# Editing a minibinder against YqfC

The target is the sporulation protein YqfC from Bacillota.

Target sequence: MNREQIKEKMVSAMDLPKDVIQNASVITILGRNELCIENYRGIIEYTDTLIRVQTRAGQIRIQGKRLRIQYYTNDEMKVTGALSSLEFTEGRNPG

Starting binder: MEPPPSFAFFLFERLLSGYPKINRIDILLYNKDGKLHVIIYARAENGSVPGTADESVASDDEEVAYEAAEELADYLIEELEEQ

In silico complex, binder last:
Amino acid sequence: MNREQIKEKMVSAMDLPKDVIQNASVITILGRNELCIENYRGIIEYTDTLIRVQTRAGQIRIQGKRLRIQYYTNDEMKVTGALSSLEFTEGRNPG
Amino acid sequence: MEPPPSFAFFLFERLLSGYPKINRIDILLYNKDGKLHVIIYARAENGSVPGTADESVASDDEEVAYEAAEELADYLIEELEEQ
């Protein structure tokens, strides 16, 4: 995974301000079995069928079967399983 | 309380159906002026192309989200075919 290479190429193609890019999250999908998220803020919910992740831009909702977080650090996580959907929502969910 | 529509699933399905050689999708998720934005980089062995979408990808209206996914997918496929 080369987050910096992805960001550099996207910045070059899209002419985005540097502060936007520095705070962006990167999600990499490899087929239907593997997903990586970089620069996330925290894990909101984690089950075998649903993983919800908070980022500065919004929430990421991952649905599937046999979902596992294989590893995570302060900046990066790797999810495996049978991925069914990936959805994005804005901001916090005040409930 | 209804779950939101699955923009990324619609997008992924359309891309693979229209250009089966895609092997990786990178998504840059960021906030600009309080709104959610997405840049998607579709990759195949012959090249890589970017595309963008705005807050429509987070719409509660399934039709809006589906149309945004279709439009982006069609754009990305055309760009890959021009590689």
């Amino acid at each position: 995974m080369n987050r910096e290479q992805i960001k550099e190429k996207m910045v070059s193609a899209m002419d985005l301000p540097k502060d936007v890019i520095q705070n962006a999250s990167v999600i990499t999908i490899l087929g239907r079995n593997e997903l990586c998220i970089e620069n996330y803020r925290g894990i909101i919910e984690y089950t075998d069928t649903l993983i919800r992740v908070q980022t500065r831009a919004g929430q990421i909702r991952i649905q599937g079967k046999r979902l596992r977080i294989q590893y995570y650090t302060n900046d990066e996580m790797k999810v495996t399983g049978a991925l069914s959907s990936l959805e994005f929502t804005e901001g916090r969910n005040p409930g | 309380m209804e779950p939101p529509p699955s923009f990324a699933f619609f997008l992924f399905e359309r891309l693979l159906s229209g250009y089966p050689k895609i092997n990786r999708i990178d998504i840059l998720l960021y906030n600009k002026d309080g709104k959610l934005h997405v840049i998607i980089y579709a990759r195949a062995e012959n090249g890589s192309v970017p595309g963008t979408a705005d807050e429509s990808v987070a719409s509660d209206d399934e039709e809006v989200a589906y149309e945004a996914a279709e439009e982006l997918a069609d754009y990305l496929i055309e760009e890959l075919e021009e590689q």

All structures and outcomes here are computed, with each verdict resting on a predicted interface score rather than an experiment.

## T52L/A58V

In the starting binder, strand residue T52 rests against target M14, while loop residue A58 grazes target F88, T89 and E90. With leucine and valine in their places, predicted binding is about the same, and the start remains the running best.

L52 now meets target A13, and V58 only brushes target F88. The extra hydrophobic bulk seems merely to trade one small contact for another.

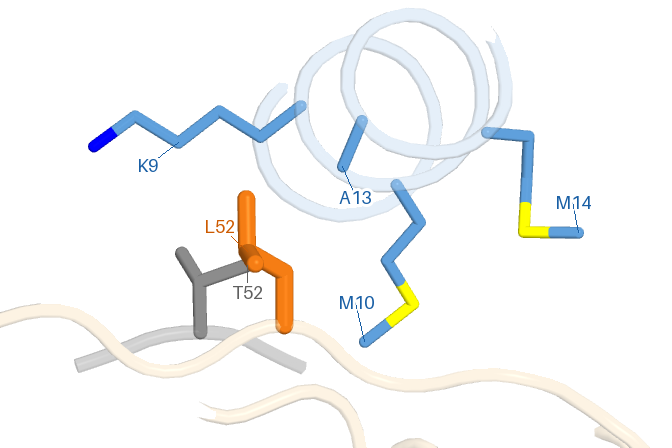
T52L beside target K9, M10, A13 and M14, with the old side chain gray, the new one orange and target residues blue. The close-ups each come from a single predicted structure, whose polar contacts are dashed; the discussion ignores those that don't recur across predictions.

## P5A/R43F

Binder P5, in the loop before the first strand, lightly touches target E87, and R43 on the third strand has no consistent partner. This design is predicted to bind far more tightly and becomes the running best.

F43 lies against target M1, and the binder's first strand changes register: S6 now pairs its backbone with target E90, and A8 with target F88 instead of L86. Removing a rigid proline may permit that realignment, though neither swap is tested alone.

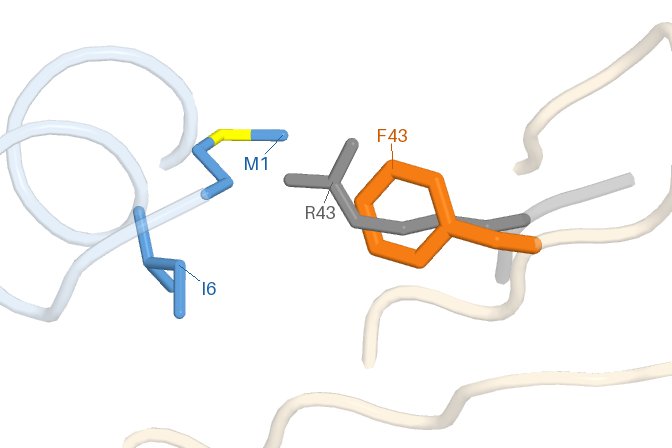
R43F with target M1 and I6.

## N23A/I39R

N23 on the binder's second strand pairs its backbone with target G31, and I39 on the third contacts target M14. The result is superior by the score, so both swaps join the running best.

A23 keeps the backbone bond, R39 only skims target A13 and L16, and binder D26 leaves target I6. These contacts do not explain the gain.

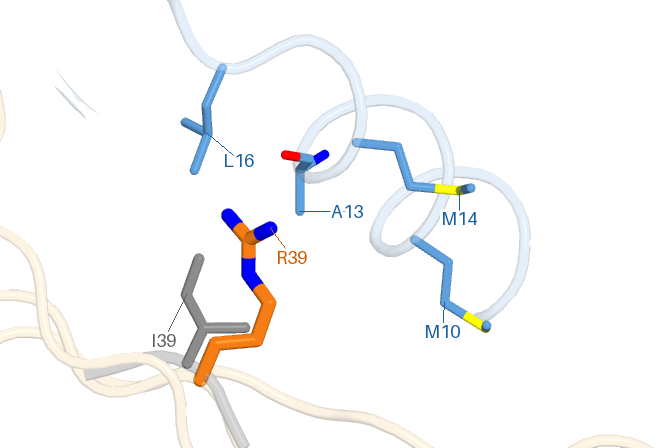
I39R near target M10, A13, M14 and L16.

## D26S/I27V

Both swaps shorten second-strand side chains. Binder D26 grazes target I27 and T28, while binder I27 pairs with the backbone of target I27 and nestles against that residue and target F88. Predicted binding is far weaker.

The binder cannot be placed reliably, so its new contacts are unknown. Valine may underfill a hydrophobic site, but losing the aspartate could matter too.

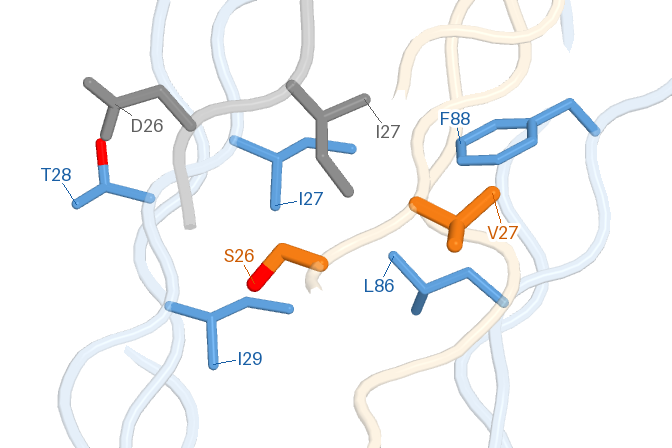
I27V and D26S, overlaid on the earlier pose, with target I27, T28, I29, L86 and F88.

## S6T/D26T

Threonine replaces binder S6, which hydrogen-bonds to target E90, and binder D26, beside target T28. By the score, this design is far inferior.

Again, no trustworthy arrangement emerges. A branched side chain might disturb the pairing at position 6, although this design and the previous one also share the loss of D26.

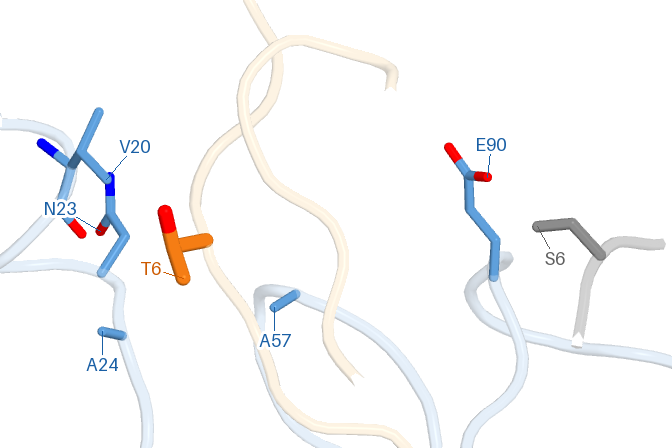
S6T, overlaid on the earlier pose, with target V20, N23, A24, A57 and E90.

## F10L/L36Y

F10 on the binder's first strand holds target L86 through backbone pairing and side-chain contact. L36 on the third sits among target A57, F88, T89 and E90. The design is predicted to bind far more weakly.

Neither new residue keeps a stable contact, the binder shifts, and its S6 and F7 release target E90 and T89. Tyrosine may be too large for this site, with F10L possibly adding to the damage.

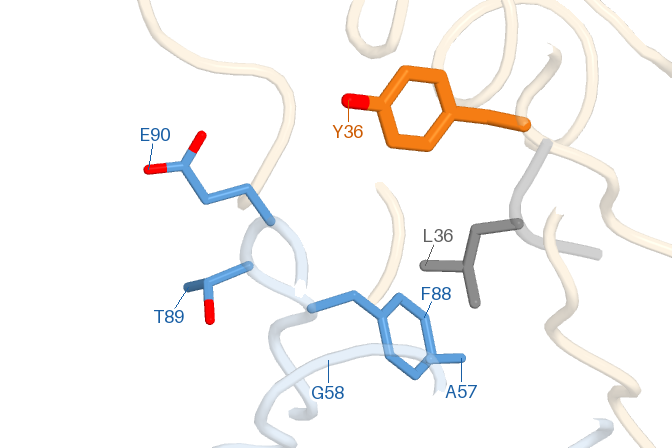
L36Y with target A57, G58, F88, T89 and E90.

## L36W/E79L

Binder L36, in that same niche by target F88, becomes tryptophan, while E79, a second-helix residue with no regular target partner, becomes leucine. The outcome is far inferior by the score.

The docking is too uncertain to read. Since both large aromatics at position 36 accompany steep losses, crowding is a plausible cause.

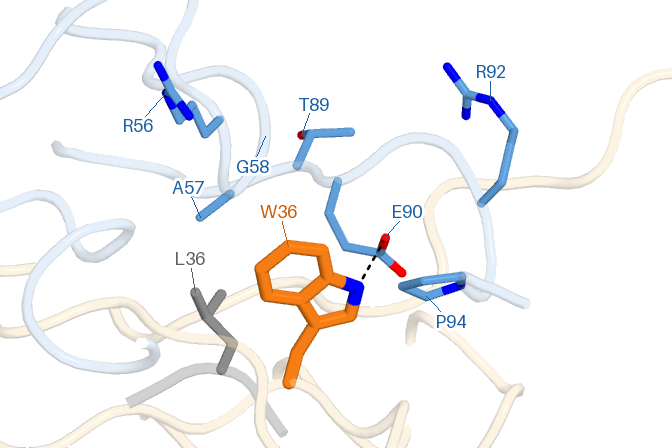
L36W with target residues including A57, G58, T89 and E90.

## L16F/I25L

L16 on the binder's first helix leans on target R32, and second-strand I25 pairs its backbone with target I29. Swapping both weakens predicted binding.

F16 reaches target I29 and G31 as well as R32, and L25 adds side-chain contact with target I29. However, binder A8 loses its packing against target F88, and binder E13 loses its backbone bond to target S84. Local gains seem to cost fit elsewhere.

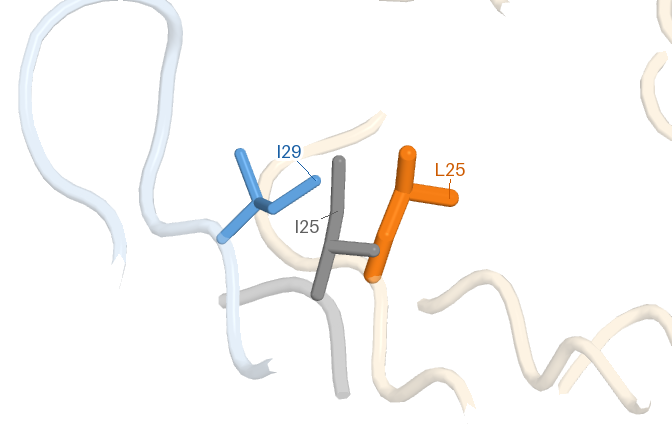
I25L beside target I29.

## F10L/E13H

Binder F10 grips target L86, while E13 on the first helix hydrogen-bonds to target S84 and rests against it. With leucine and histidine there, the design is inferior by the score.

L10 retains the backbone bond but not the packing, and H13 only brushes target S84. Binder F12 moves from target R32 to S85 and L86, apparently without making up the difference.

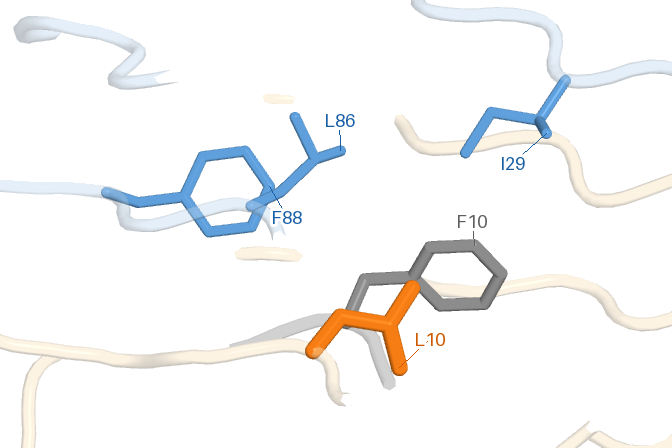
F10L with target I29, L86 and F88.

## E13D/R24V

This design shortens binder E13, the partner of target S84, and second-strand R24, which lies across target T28 and L30. It is predicted to bind far more weakly.

D13 loses the hydrogen bonds to target S84 despite keeping its charge, suggesting that glutamate's reach matters. V24 keeps target L30 but exchanges T28 for I6, so it may contribute too.

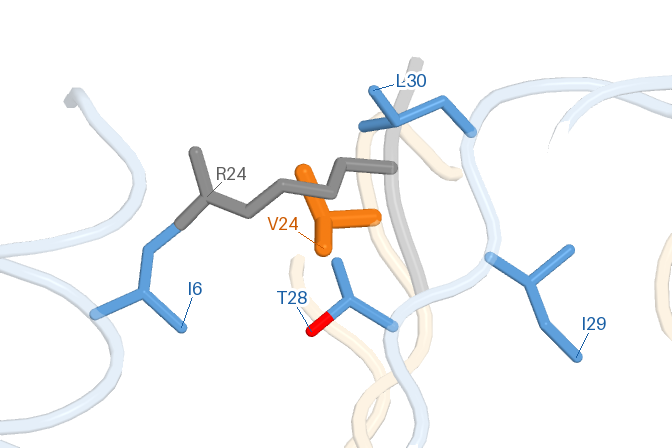
R24V with target I6, T28, I29 and L30.

## F9L/L29Y

First-strand F9 contacts target E87. Second-strand L29 pairs with the backbone of target S25 and tucks against target I60 and F88. Predicted binding drops sharply with these swaps.

L9 keeps its partner, while Y29 adds target A57, G58 and a hydrogen bond to the T89 backbone. Meanwhile, binder L36 loses target F88 and T89, so the tyrosine probably gains its contacts by displacing a useful neighbor.

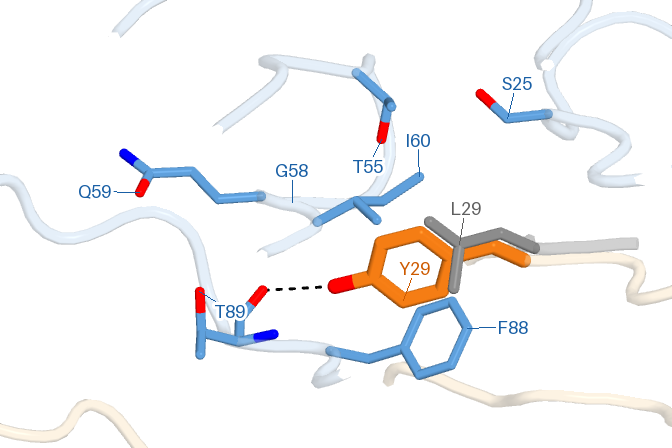
L29Y with target residues including S25, G58, I60, F88 and T89.

## F7Q/I25W

F7 on the binder's first strand covers target T89, and binder I25 is backbone-paired with target I29. Glutamine and tryptophan here give a far inferior score.

W25 adds packing against target I29, but Q7 only grazes target E90, and binder S6 and F10 lose their backbone pairing. Either the missing ring or the added bulk could be loosening the first strand.

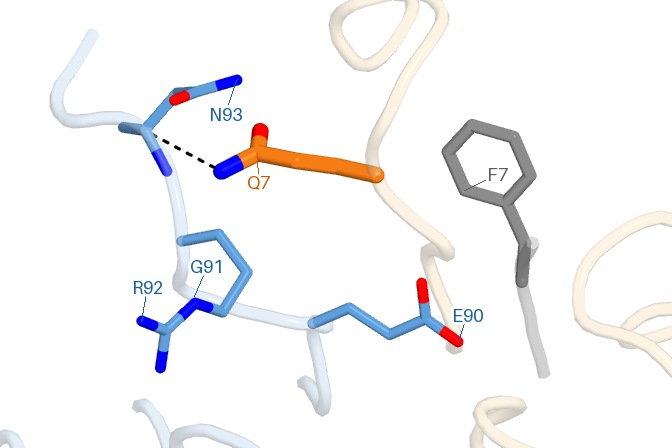
F7Q with target E90, G91, R92 and N93, the old binder overlaid on the new pose.

## F10H/R39I

Binder F10, against target L86, becomes the more polar histidine, and R39, skimming target A13 and L16, returns to isoleucine. The design is expected to bind far more weakly.

I39 meets target M10 and M14, but H10 has no lasting contact, and binder S6 and F7 lose target E90 and T89. Histidine likely suits the hydrophobic patch at target L86 poorly.

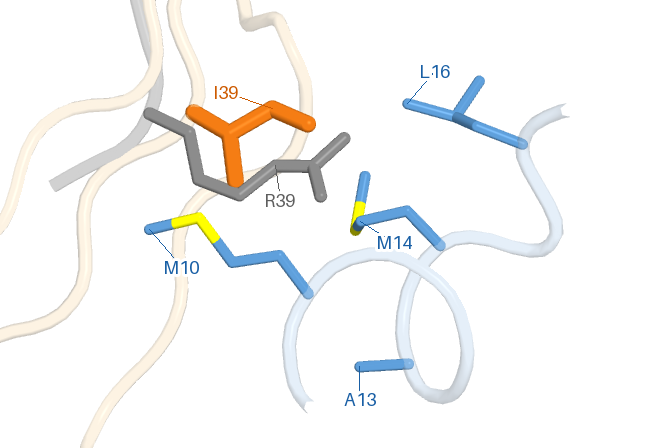
R39I near target M10, A13, M14 and L16.

## A23V/D26E

Both swaps enlarge second-strand residues: binder A23, backbone-bonded to target G31, and D26, lightly touching target I27 and T28. The pair is inferior by the score.

V23 and E26 make the same contacts as their predecessors, leaving the decline unexplained.

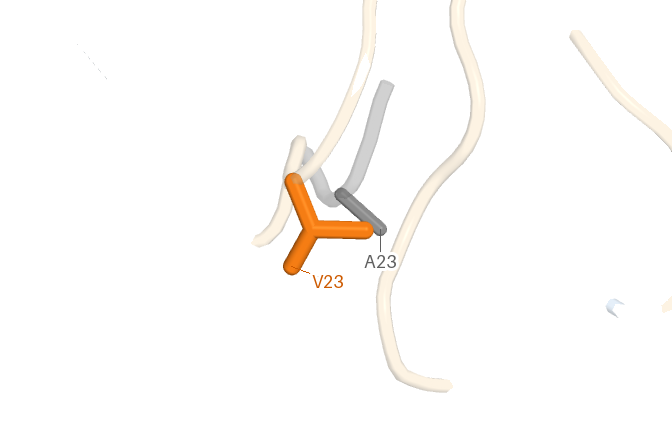
A23V, the old binder overlaid on the new pose, with no target residue close enough to draw.

## I27F/E79N

Binder I27, nestled against target I27 and F88, becomes phenylalanine, and binder E79, which lacks a target partner, becomes asparagine. Far weaker binding is predicted.

N79 stays unengaged. F27 additionally reaches target I29, but the binder shifts, with its A8 returning to target L86 and S6 releasing target E90. The ring may be too bulky for the favored alignment.

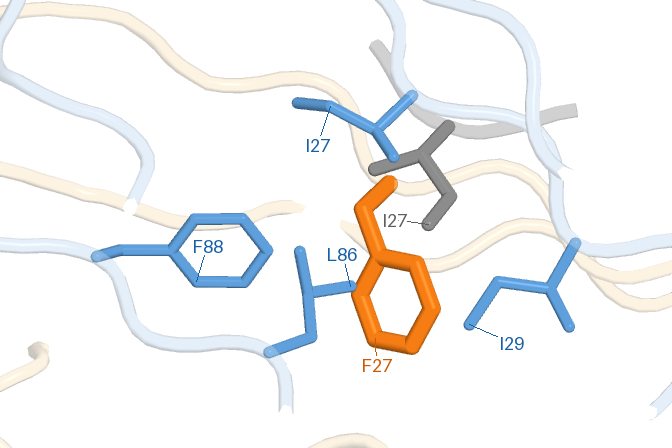
I27F with target I27, I29, L86 and F88.

## I27A/K35E

Here binder I27 loses most of the side chain that meets target I27 and F88, while third-strand K35, grazing target E90, reverses charge. This design scores as far inferior.

No dependable pose is found. Alanine could leave a hydrophobic gap, and E35 could repel target E90.

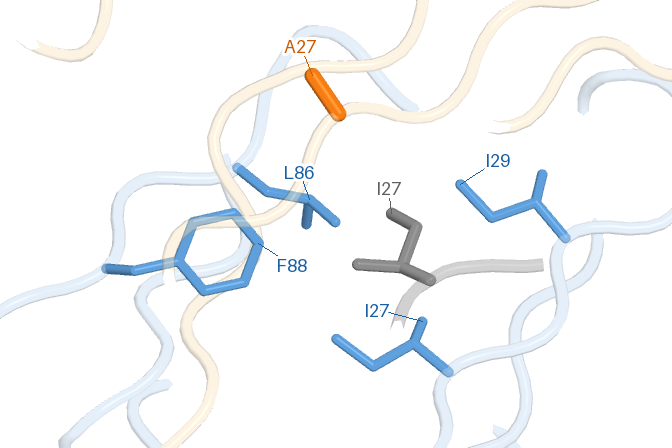
I27A, overlaid on the earlier pose, with target I27, I29, L86 and F88.

## E13S/R39F

Serine replaces binder E13, bonded to target S84, and phenylalanine replaces binder R39, near target A13 and L16. The result is predicted to bind far more weakly.

F39 settles against target M10 and M14, but S13 makes no persistent contact. As with the other swaps at position 13, losing the bonds to target S84 is a likely cost.

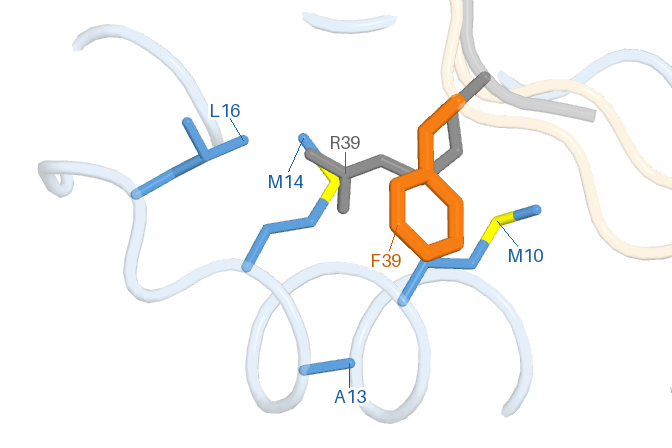
R39F near target M10, A13, M14 and L16.

## The overall best: P5A/N23A/I39R/R43F

The best design is predicted to bind far more tightly than the start, and its interface is modelled with confidence.

Final binder: MEPPASFAFFLFERLLSGYPKIARIDILLYNKDGKLHVRIYAFAENGSVPGTADESVASDDEEVAYEAAEELADYLIEELEEQ

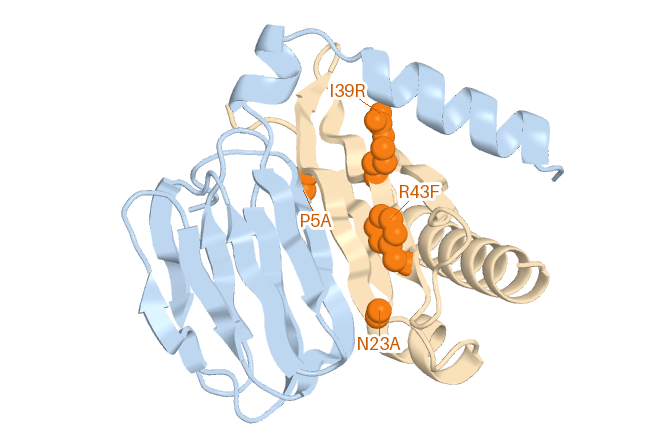
The final complex, with the target pale blue, the binder pale orange and the side chains changed from the start as orange spheres.

## What YqfC wants from a binder

The predictions favor backbone pairing along two target segments. Binder S6, A8, F10 and E13 meet target E90, F88, L86 and S84, while binder A23, I25, I27 and L29 meet target G31, I29, I27 and S25. The first alignment appears with alanine at binder position 5 and phenylalanine at 43. Because swaps come in pairs, individual preferences remain inferences.

Around target F88, the favored side chains are medium-sized and aliphatic: binder I27, L29 and L36. The predictions also favor phenylalanine at binder positions 7 and 10, serine at 6, and a glutamate at 13 that reaches target S84. Binder D26 and R39 look worth keeping despite their sparse contacts.

Changes to avoid in the binder include aromatics at 25, 27, 29 or 36, smaller residues at 27, and added contacts that come at the expense of the existing strand pairing.